Q: How does a nanobody grip a mostly helical surface where greasy side chains lie among acidic and polar ones? The target is a TubC N-terminal docking domain-containing protein from a Peptococcaceae bacterium.

Target sequence: MLAHELLNRLKKAGCEVRVDGETIKVRGGALTDDLRQAIRQNKPHLLAYLQEQAINTLLIKTHNRIKPCQFTKEPLTWAVEHDRRDISYALFEAEVNFSGAVLGKRIDEASHWADRLAAAWERLYASSRAVS

Starting nanobody: QVQLVESGGGSAQPGGSLRLSCAVSGSISSIKAAGWFRQAPGKQRELVARIYSPGSFTNYADSVKGRFTISRDNGWNTVYLQSNSLKPEDSAVYYCNVGRNYFLPGPDGFYWGQGTQVTVSS

Predicted starting complex, target first:
Amino acid sequence: MLAHELLNRLKKAGCEVRVDGETIKVRGGALTDDLRQAIRQNKPHLLAYLQEQAINTLLIKTHNRIKPCQFTKEPLTWAVEHDRRDISYALFEAEVNFSGAVLGKRIDEASHWADRLAAAWERLYASSRAVS
Amino acid sequence: QVQLVESGGGSAQPGGSLRLSCAVSGSISSIKAAGWFRQAPGKQRELVARIYSPGSFTNYADSVKGRFTISRDNGWNTVYLQSNSLKPEDSAVYYCNVGRNYFLPGPDGFYWGQGTQVTVSS
């Protein structure tokens, strides 16, 4: 059974499903013995699928948080011109570490670096626009 | 060095379909994401869809979910947007984008195409 098919069956049964480290958490709903068995039989694939969905949610949330500024170089140019390369380095550190966490499927770490990236970008963007 | 060329735009009737293509030429390594954005007159450029390097992670604007599908070939030479069930509010210039980072411009910035017009009659 494909992981997305199993997840759809769990959702149709009214279950909430999430990943917590290497554990799949299922709450509520009509969790029948057949569904429990399907989870056990497909755990590695379901876990990988949920981790990928959690990463996608982080990507969407982070893009929406920095949406007005993410596709311009003006704030980064401002940082160089105003001797604020410390912020630029923090942003690229967060980007690199987020990428590493994604490759390692480490959701909590990816969330941490996404939050740091978005917060730093918001501060830089606001600063660069206030001066210009 | 890197060039993006959008094609497949044009006019459509409501409910119709268009398939947009973005040809990526030149040397680019380590692409992490590609996307389609659109800008209607008087509006800010908005995300339509993105696709990410690890696996097949995709992100869609709420306004296009279920109607639009982003895809790519294995080598990131072409990025596609299948646009179904078109509505007049989908009318915009559509821009393709690729990048070596998820969020930030790389040292060379983001690579953008020149855009392709989509017009859906009202």

A: It has to cover the hydrophobic patches while leaving polar groups with partners. Initially, the binder's CDR3 sets Y102, F103 and L104 against nonpolar target residues, and their backbone hydrogen-bonds to the target's E95. CDR2 lies along the target helix bearing N56 and H63. Numbering is sequential along each chain rather than by an antibody scheme. All structures and binding effects here are computed, and none has been checked by experiment.

Q: What happens with F57S in CDR2 and P105R in CDR3?

A: The pair gives a large predicted loss. Originally, F57 rests on the target's E52, I55 and N56, and P105 on its L76. Both nonpolar rings give way to polar side chains, and the model cannot place the variant reliably. The starting design remains the current lead.

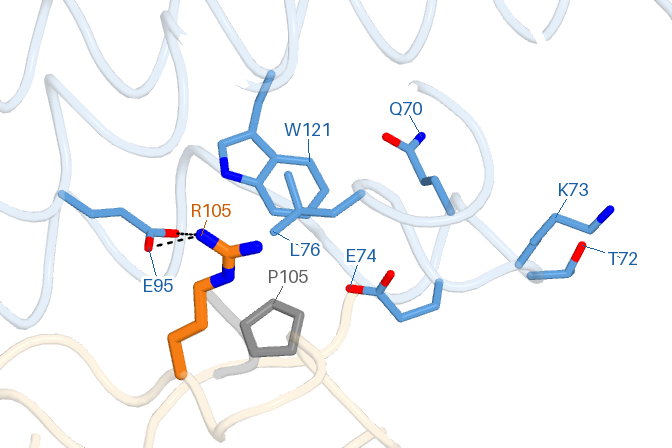
P105R near the target's E74, L76 and W121, with the old side chain gray, the new one orange and target residues blue. Dashes in these pictures mark polar contacts in a single prediction; the text follows the consensus of the predictions, so the two can differ.

Q: What about N59K with L104I?

A: Predicted affinity falls, so neither is kept. N59 in CDR2 touches the target's I60, while L104 fits against its L91, F92 and W121. Lysine adds length and charge, and isoleucine branches closer to the backbone. Either could disturb the fit, but the new contacts are uncertain.

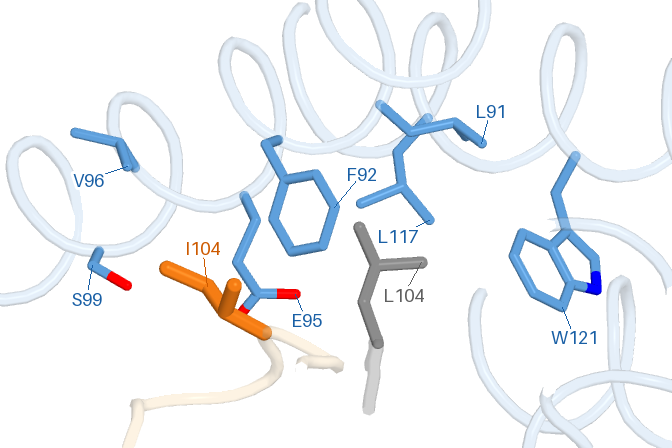
L104I overlaid on the earlier design's pose, near the target's L91, F92 and W121.

Q: And P105R by itself?

A: It is a poorer predicted binder, with no dependable binding position. Losing proline's rigidity and its contact with the target's L76 may matter in this setting. The drop is smaller than with F57S included, suggesting that serine adds a cost in the starting design.

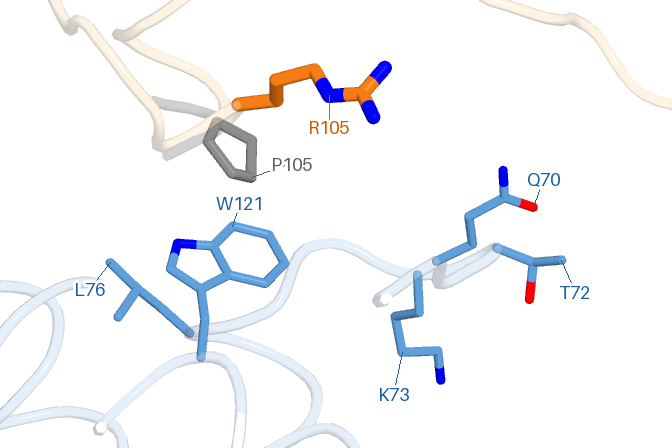
P105R beside the target's Q70, K73, L76 and W121.

Q: How do K32L and F103V fare?

A: This design is expected to be a much weaker binder. K32 in CDR1 only grazes the target's S99, but F103 nestles among its L59, T62, H63, I66, F98 and L117. Valine would probably underfill that pocket, though the modeled complex is unreliable and K32L may contribute.

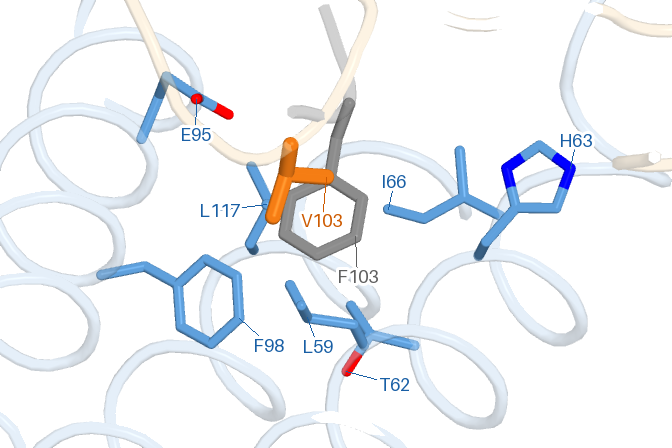
F103V among the target's L59, H63, I66, F98 and L117.

Q: What does N101I do in CDR3?

A: Predicted affinity falls sharply. N101 lies against the target's E95, the acid that holds the CDR3 backbone. A branched hydrocarbon may suit that polar spot less well than an amide, although no clear arrangement emerges to confirm it.

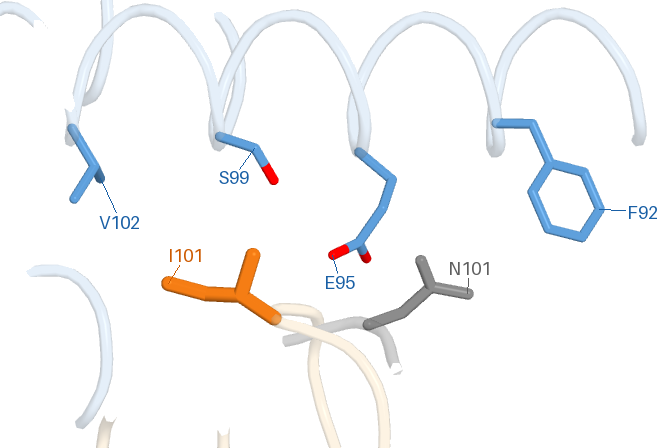
N101I superimposed on the earlier design's pose, near the target's E95 and S99.

Q: What comes of T58A in CDR2?

A: It brings a predicted gain and becomes the current lead. The backbone hydrogen bond from T58 to the target's N56 disappears, and alanine just brushes its I60. Elsewhere, binder F57 trades target I55 for Q53, binder Y102 reaches target V102, and the backbone of binder F103 bonds to target W121. The smaller residue may let the loops settle differently.

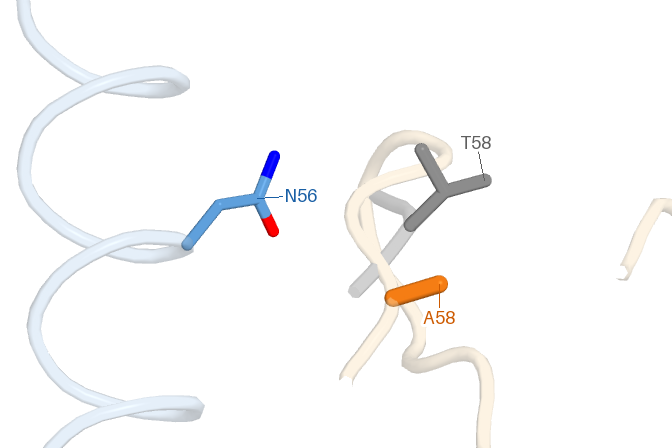
T58A next to the target's N56.

Q: How about Y52M, also in CDR2?

A: The result is a far poorer predicted binder, and it is dropped. Y52 presses on the target's L59 and H63 and hydrogen-bonds to that histidine. Methionine lacks both the ring and the hydroxyl, which plausibly explains why the complex no longer resolves clearly.

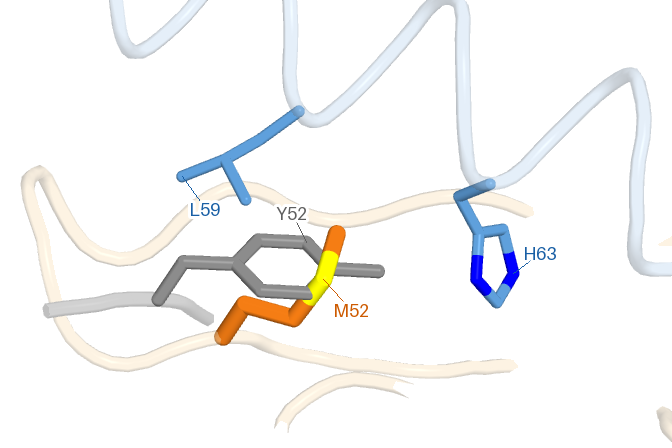
Y52M beside the target's L59 and H63.

Q: What if G55N is combined with Y102W?

A: There is a large predicted loss. G55 in CDR2 makes a backbone hydrogen bond to the target's E52, and Y102 lies across its L59, F98, S99 and V102. Tryptophan may be too broad there, but with the variant's placement in doubt, neither substitution can be singled out.

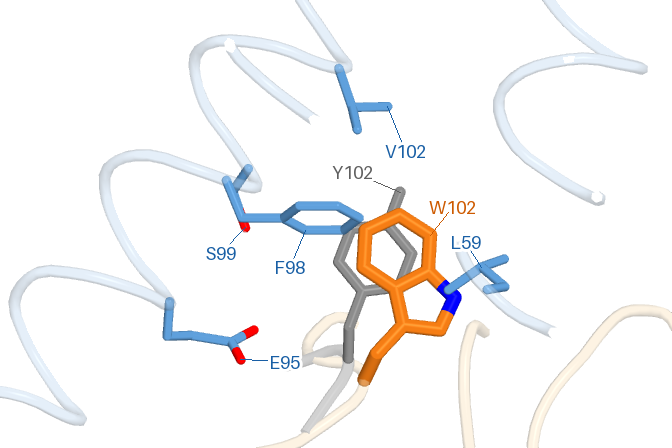
Y102W near the target's L59, F98, S99 and V102.

Q: And N101S with F103D?

A: Predicted affinity falls steeply, and the model finds no convincing fit. Serine shortens the side chain touching the target's E95. Aspartate replaces the ring in the hydrophobic pocket with a negative charge, close to that same acid. Burying such a charge is usually costly, though its share here is unknown.

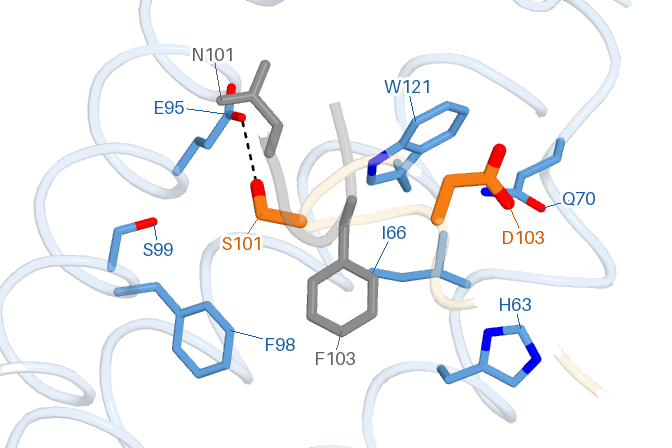
F103D and N101S near the target's H63, I66, E95 and F98.

Q: What do N59H and N101H give?

A: They give a weaker predicted binder. In the current lead, N59 touches the target's I60 and H63 and hydrogen-bonds to its H63 and N64. Histidine at 59 keeps only the I60 contact, while histidine at 101 still meets target E95. The lost bonds may matter, but neither change is isolated.

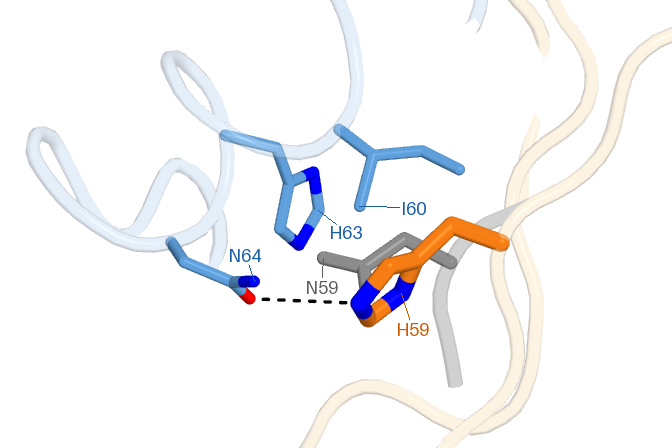
N59H beside the target's I60, H63 and N64.

Q: How does K32T fare alone?

A: It is expected to be a much weaker binder, with an uncertain orientation. K32 scarcely reaches the target's S99, so direct contacts do not explain this. Lysine might support the loops or complement nearby acidic surface, and its removal could also figure in the K32L design.

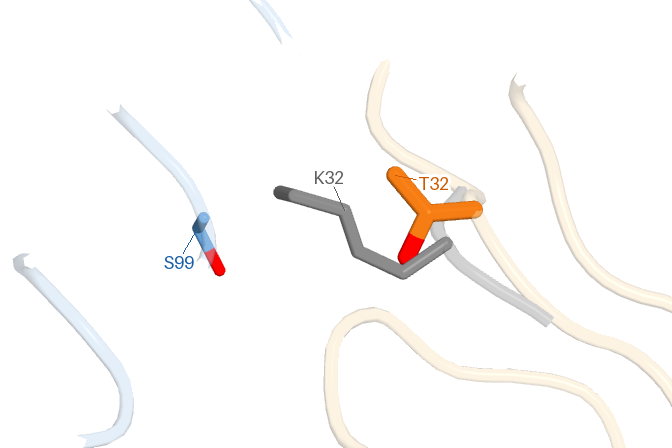
K32T laid over the earlier design's pose, near the target's S99.

Q: What about F103W and G106T in CDR3?

A: Together they bring a large predicted loss. Tryptophan enlarges the ring seated against the target's L59, I66 and F98, and threonine stiffens a glycine that skims its K73. Crowding and loop strain are both possible, but the structure is too uncertain to choose between them.

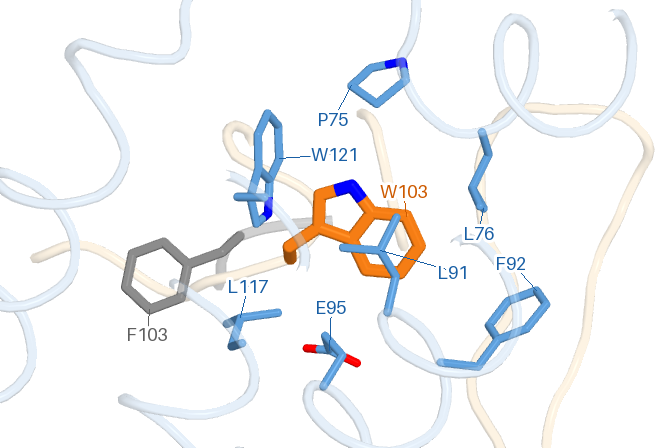
F103W with the target's L76, L91, F92, L117 and W121.

Q: And Y102M with F110Y?

A: This is a far poorer predicted binder, without a trustworthy set of new contacts. Methionine removes the flat ring covering the target's L59, F98, S99 and V102, while tyrosine adds a hydroxyl where CDR3 meets its F71. Lost aromatic packing is a plausible but unproven cause.

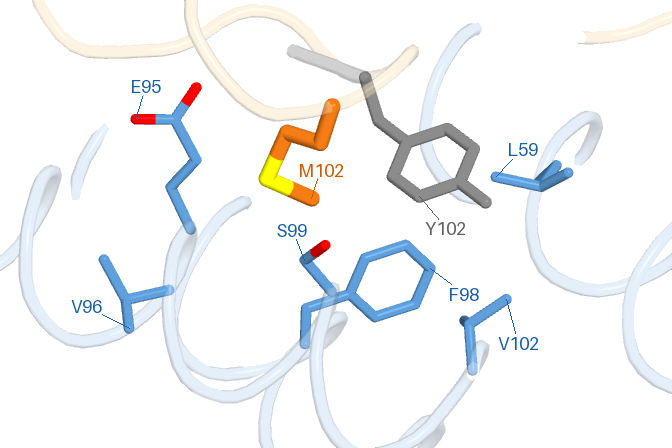
Y102M near the target's L59, F98, S99 and V102.

Q: What happens when G55Y is paired with F57S?

A: Predicted affinity rises greatly, making this the current lead. Glycine offers only a backbone bond to the target's E52, whereas tyrosine lies across its E52, I55 and N56. Serine replaces phenylalanine's packing on target Q53 and N56 with a close, hydrogen-bonded contact to N56. Binder L47 loses touch with target H63. The ring at 55 covers the patch that F57 covers in the starting design, which may be why serine now fits in.

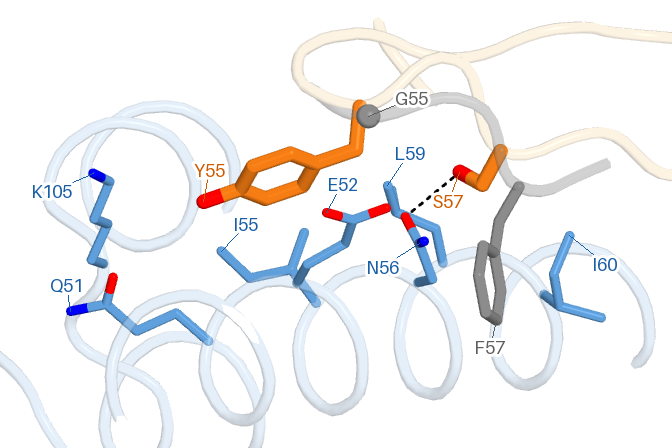
G55Y and F57S along the target's E52, I55, N56 and I60.

Q: How do A58Y and P105E fare?

A: They produce a large predicted loss and are discarded. Tyrosine at 58 restores the backbone bond to the target's N56, but binder N59 loses its bond to target N64. Glutamate gives up proline's packing on target L76 and W121 and sits near target E74, where like charges probably repel. The pairing leaves each one's share open.

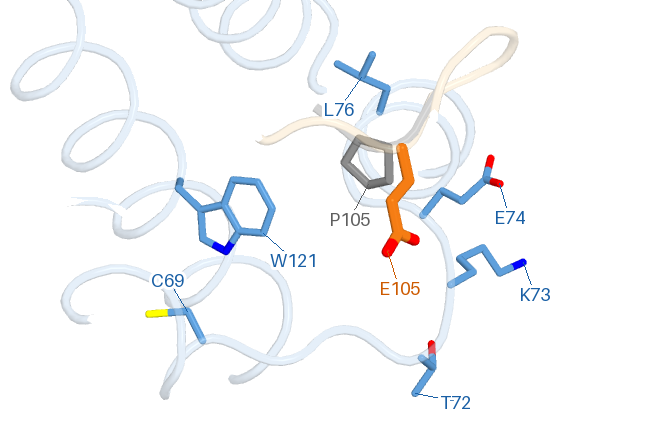
P105E near the target's E74, L76 and W121.

Q: What does P54A do in CDR2?

A: Predicted affinity falls sharply. P54 only lightly touches the target's I55 and V102, and alanine makes no lasting contact. The effects spread, as binder Y52 loses packing on target H63, binder N59 its bond to target N64, and binder Y102 its contact with target V102. Proline likely holds the loop in a useful shape.

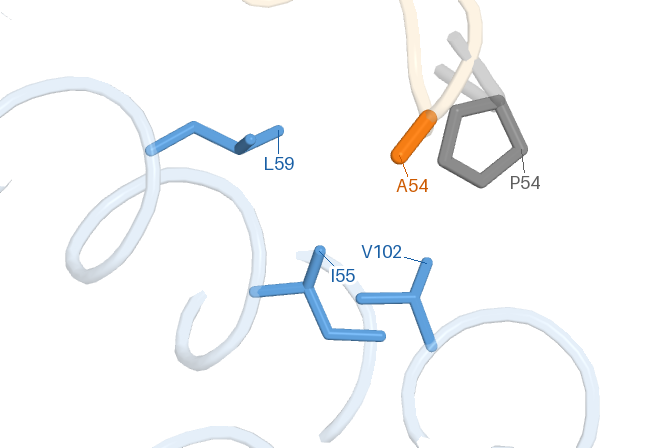
P54A near the target's I55, L59 and V102.

Q: And N59A together with P105R?

A: This is expected to be a stronger binder, and it becomes the current lead. Alanine stays against the target's H63 but gives up asparagine's contact with I60 and bond to N64. Position 105 leaves target L76 and W121, with arginine lying against target C69. Binder L104 gains target P75, and binder P107 and F110 reach target E74, suggesting that CDR3 resettles. Since P105R alone is a predicted loss in the starting design, its effect may depend on the other substitutions, or N59A may supply the gain.

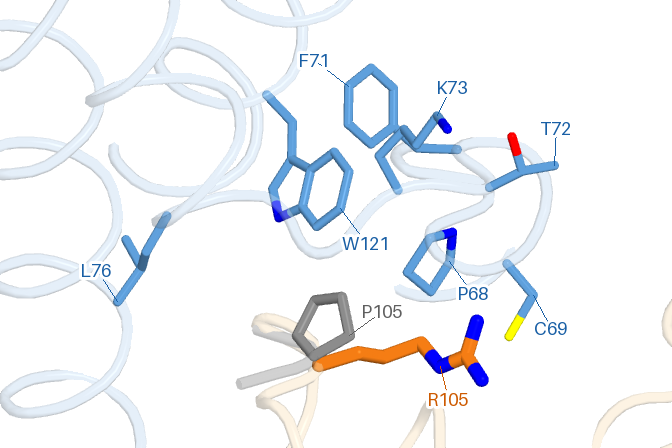
P105R near the target's C69, L76 and W121.

Q: What about S57Y with L104P?

A: The pair makes a much poorer predicted binder, and the nanobody shifts on the target. Tyrosine trades serine's bond to target N56 for packing on target E52, I55 and V102, while binder Y55 loses target I55. Proline abandons leucine's hydrophobic contacts for target W121 and, lacking a backbone NH, cannot donate the bond to target E95. Either change could drive the shift.

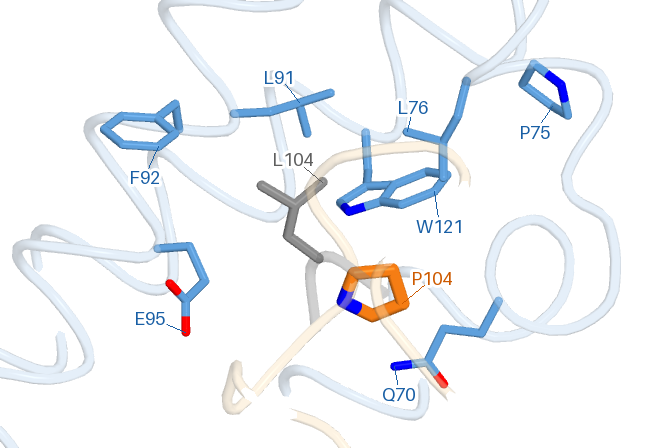
L104P among the target's L91, F92, E95 and W121.

Q: Which design comes out best overall?

A: The one carrying G55Y, F57S, T58A, N59A and P105R. It is expected to be a much stronger binder than the start, and its interface is modeled with confidence.

Final nanobody: QVQLVESGGGSAQPGGSLRLSCAVSGSISSIKAAGWFRQAPGKQRELVARIYSPYSSAAYADSVKGRFTISRDNGWNTVYLQSNSLKPEDSAVYYCNVGRNYFLRGPDGFYWGQGTQVTVSS

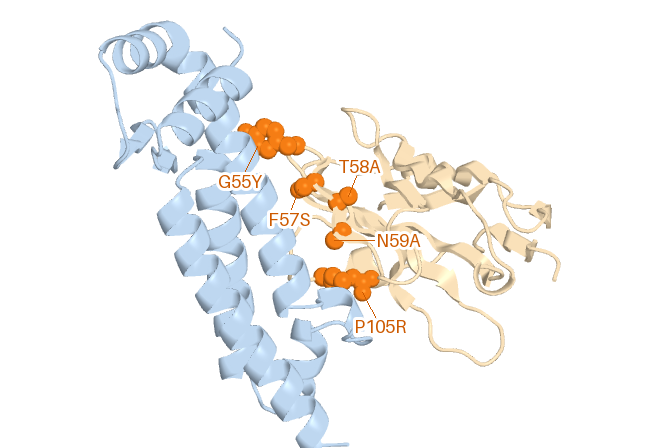
The final complex, with the target pale blue, the binder pale orange and side chains that differ from the start as orange spheres.

Q: What does this target want from a binder?

A: The predictions favor a hydrophobic CDR3 core whose backbone bonds to the target's E95. Binder Y102 covers target F98 and V102, F103 fills the pocket by target I66 and L117, and L104 meets target L91 and F92. Every design altering this trio is a predicted loss, though each includes another substitution.

In CDR2, they favor Y52 bonding to target H63, proline at 54, a ring at 55 paired with serine at 57 by target N56, and small residues at 58 and 59. Arginine at 105 is supported only alongside these changes.

They argue against replacing binder K32 or P54 merely because their contacts look minor, and against removing the tyrosine at 52 or putting isoleucine at 101. More tentatively, they disfavor acids at 103 or 105 and a proline at 104 that interrupts the backbone bonding.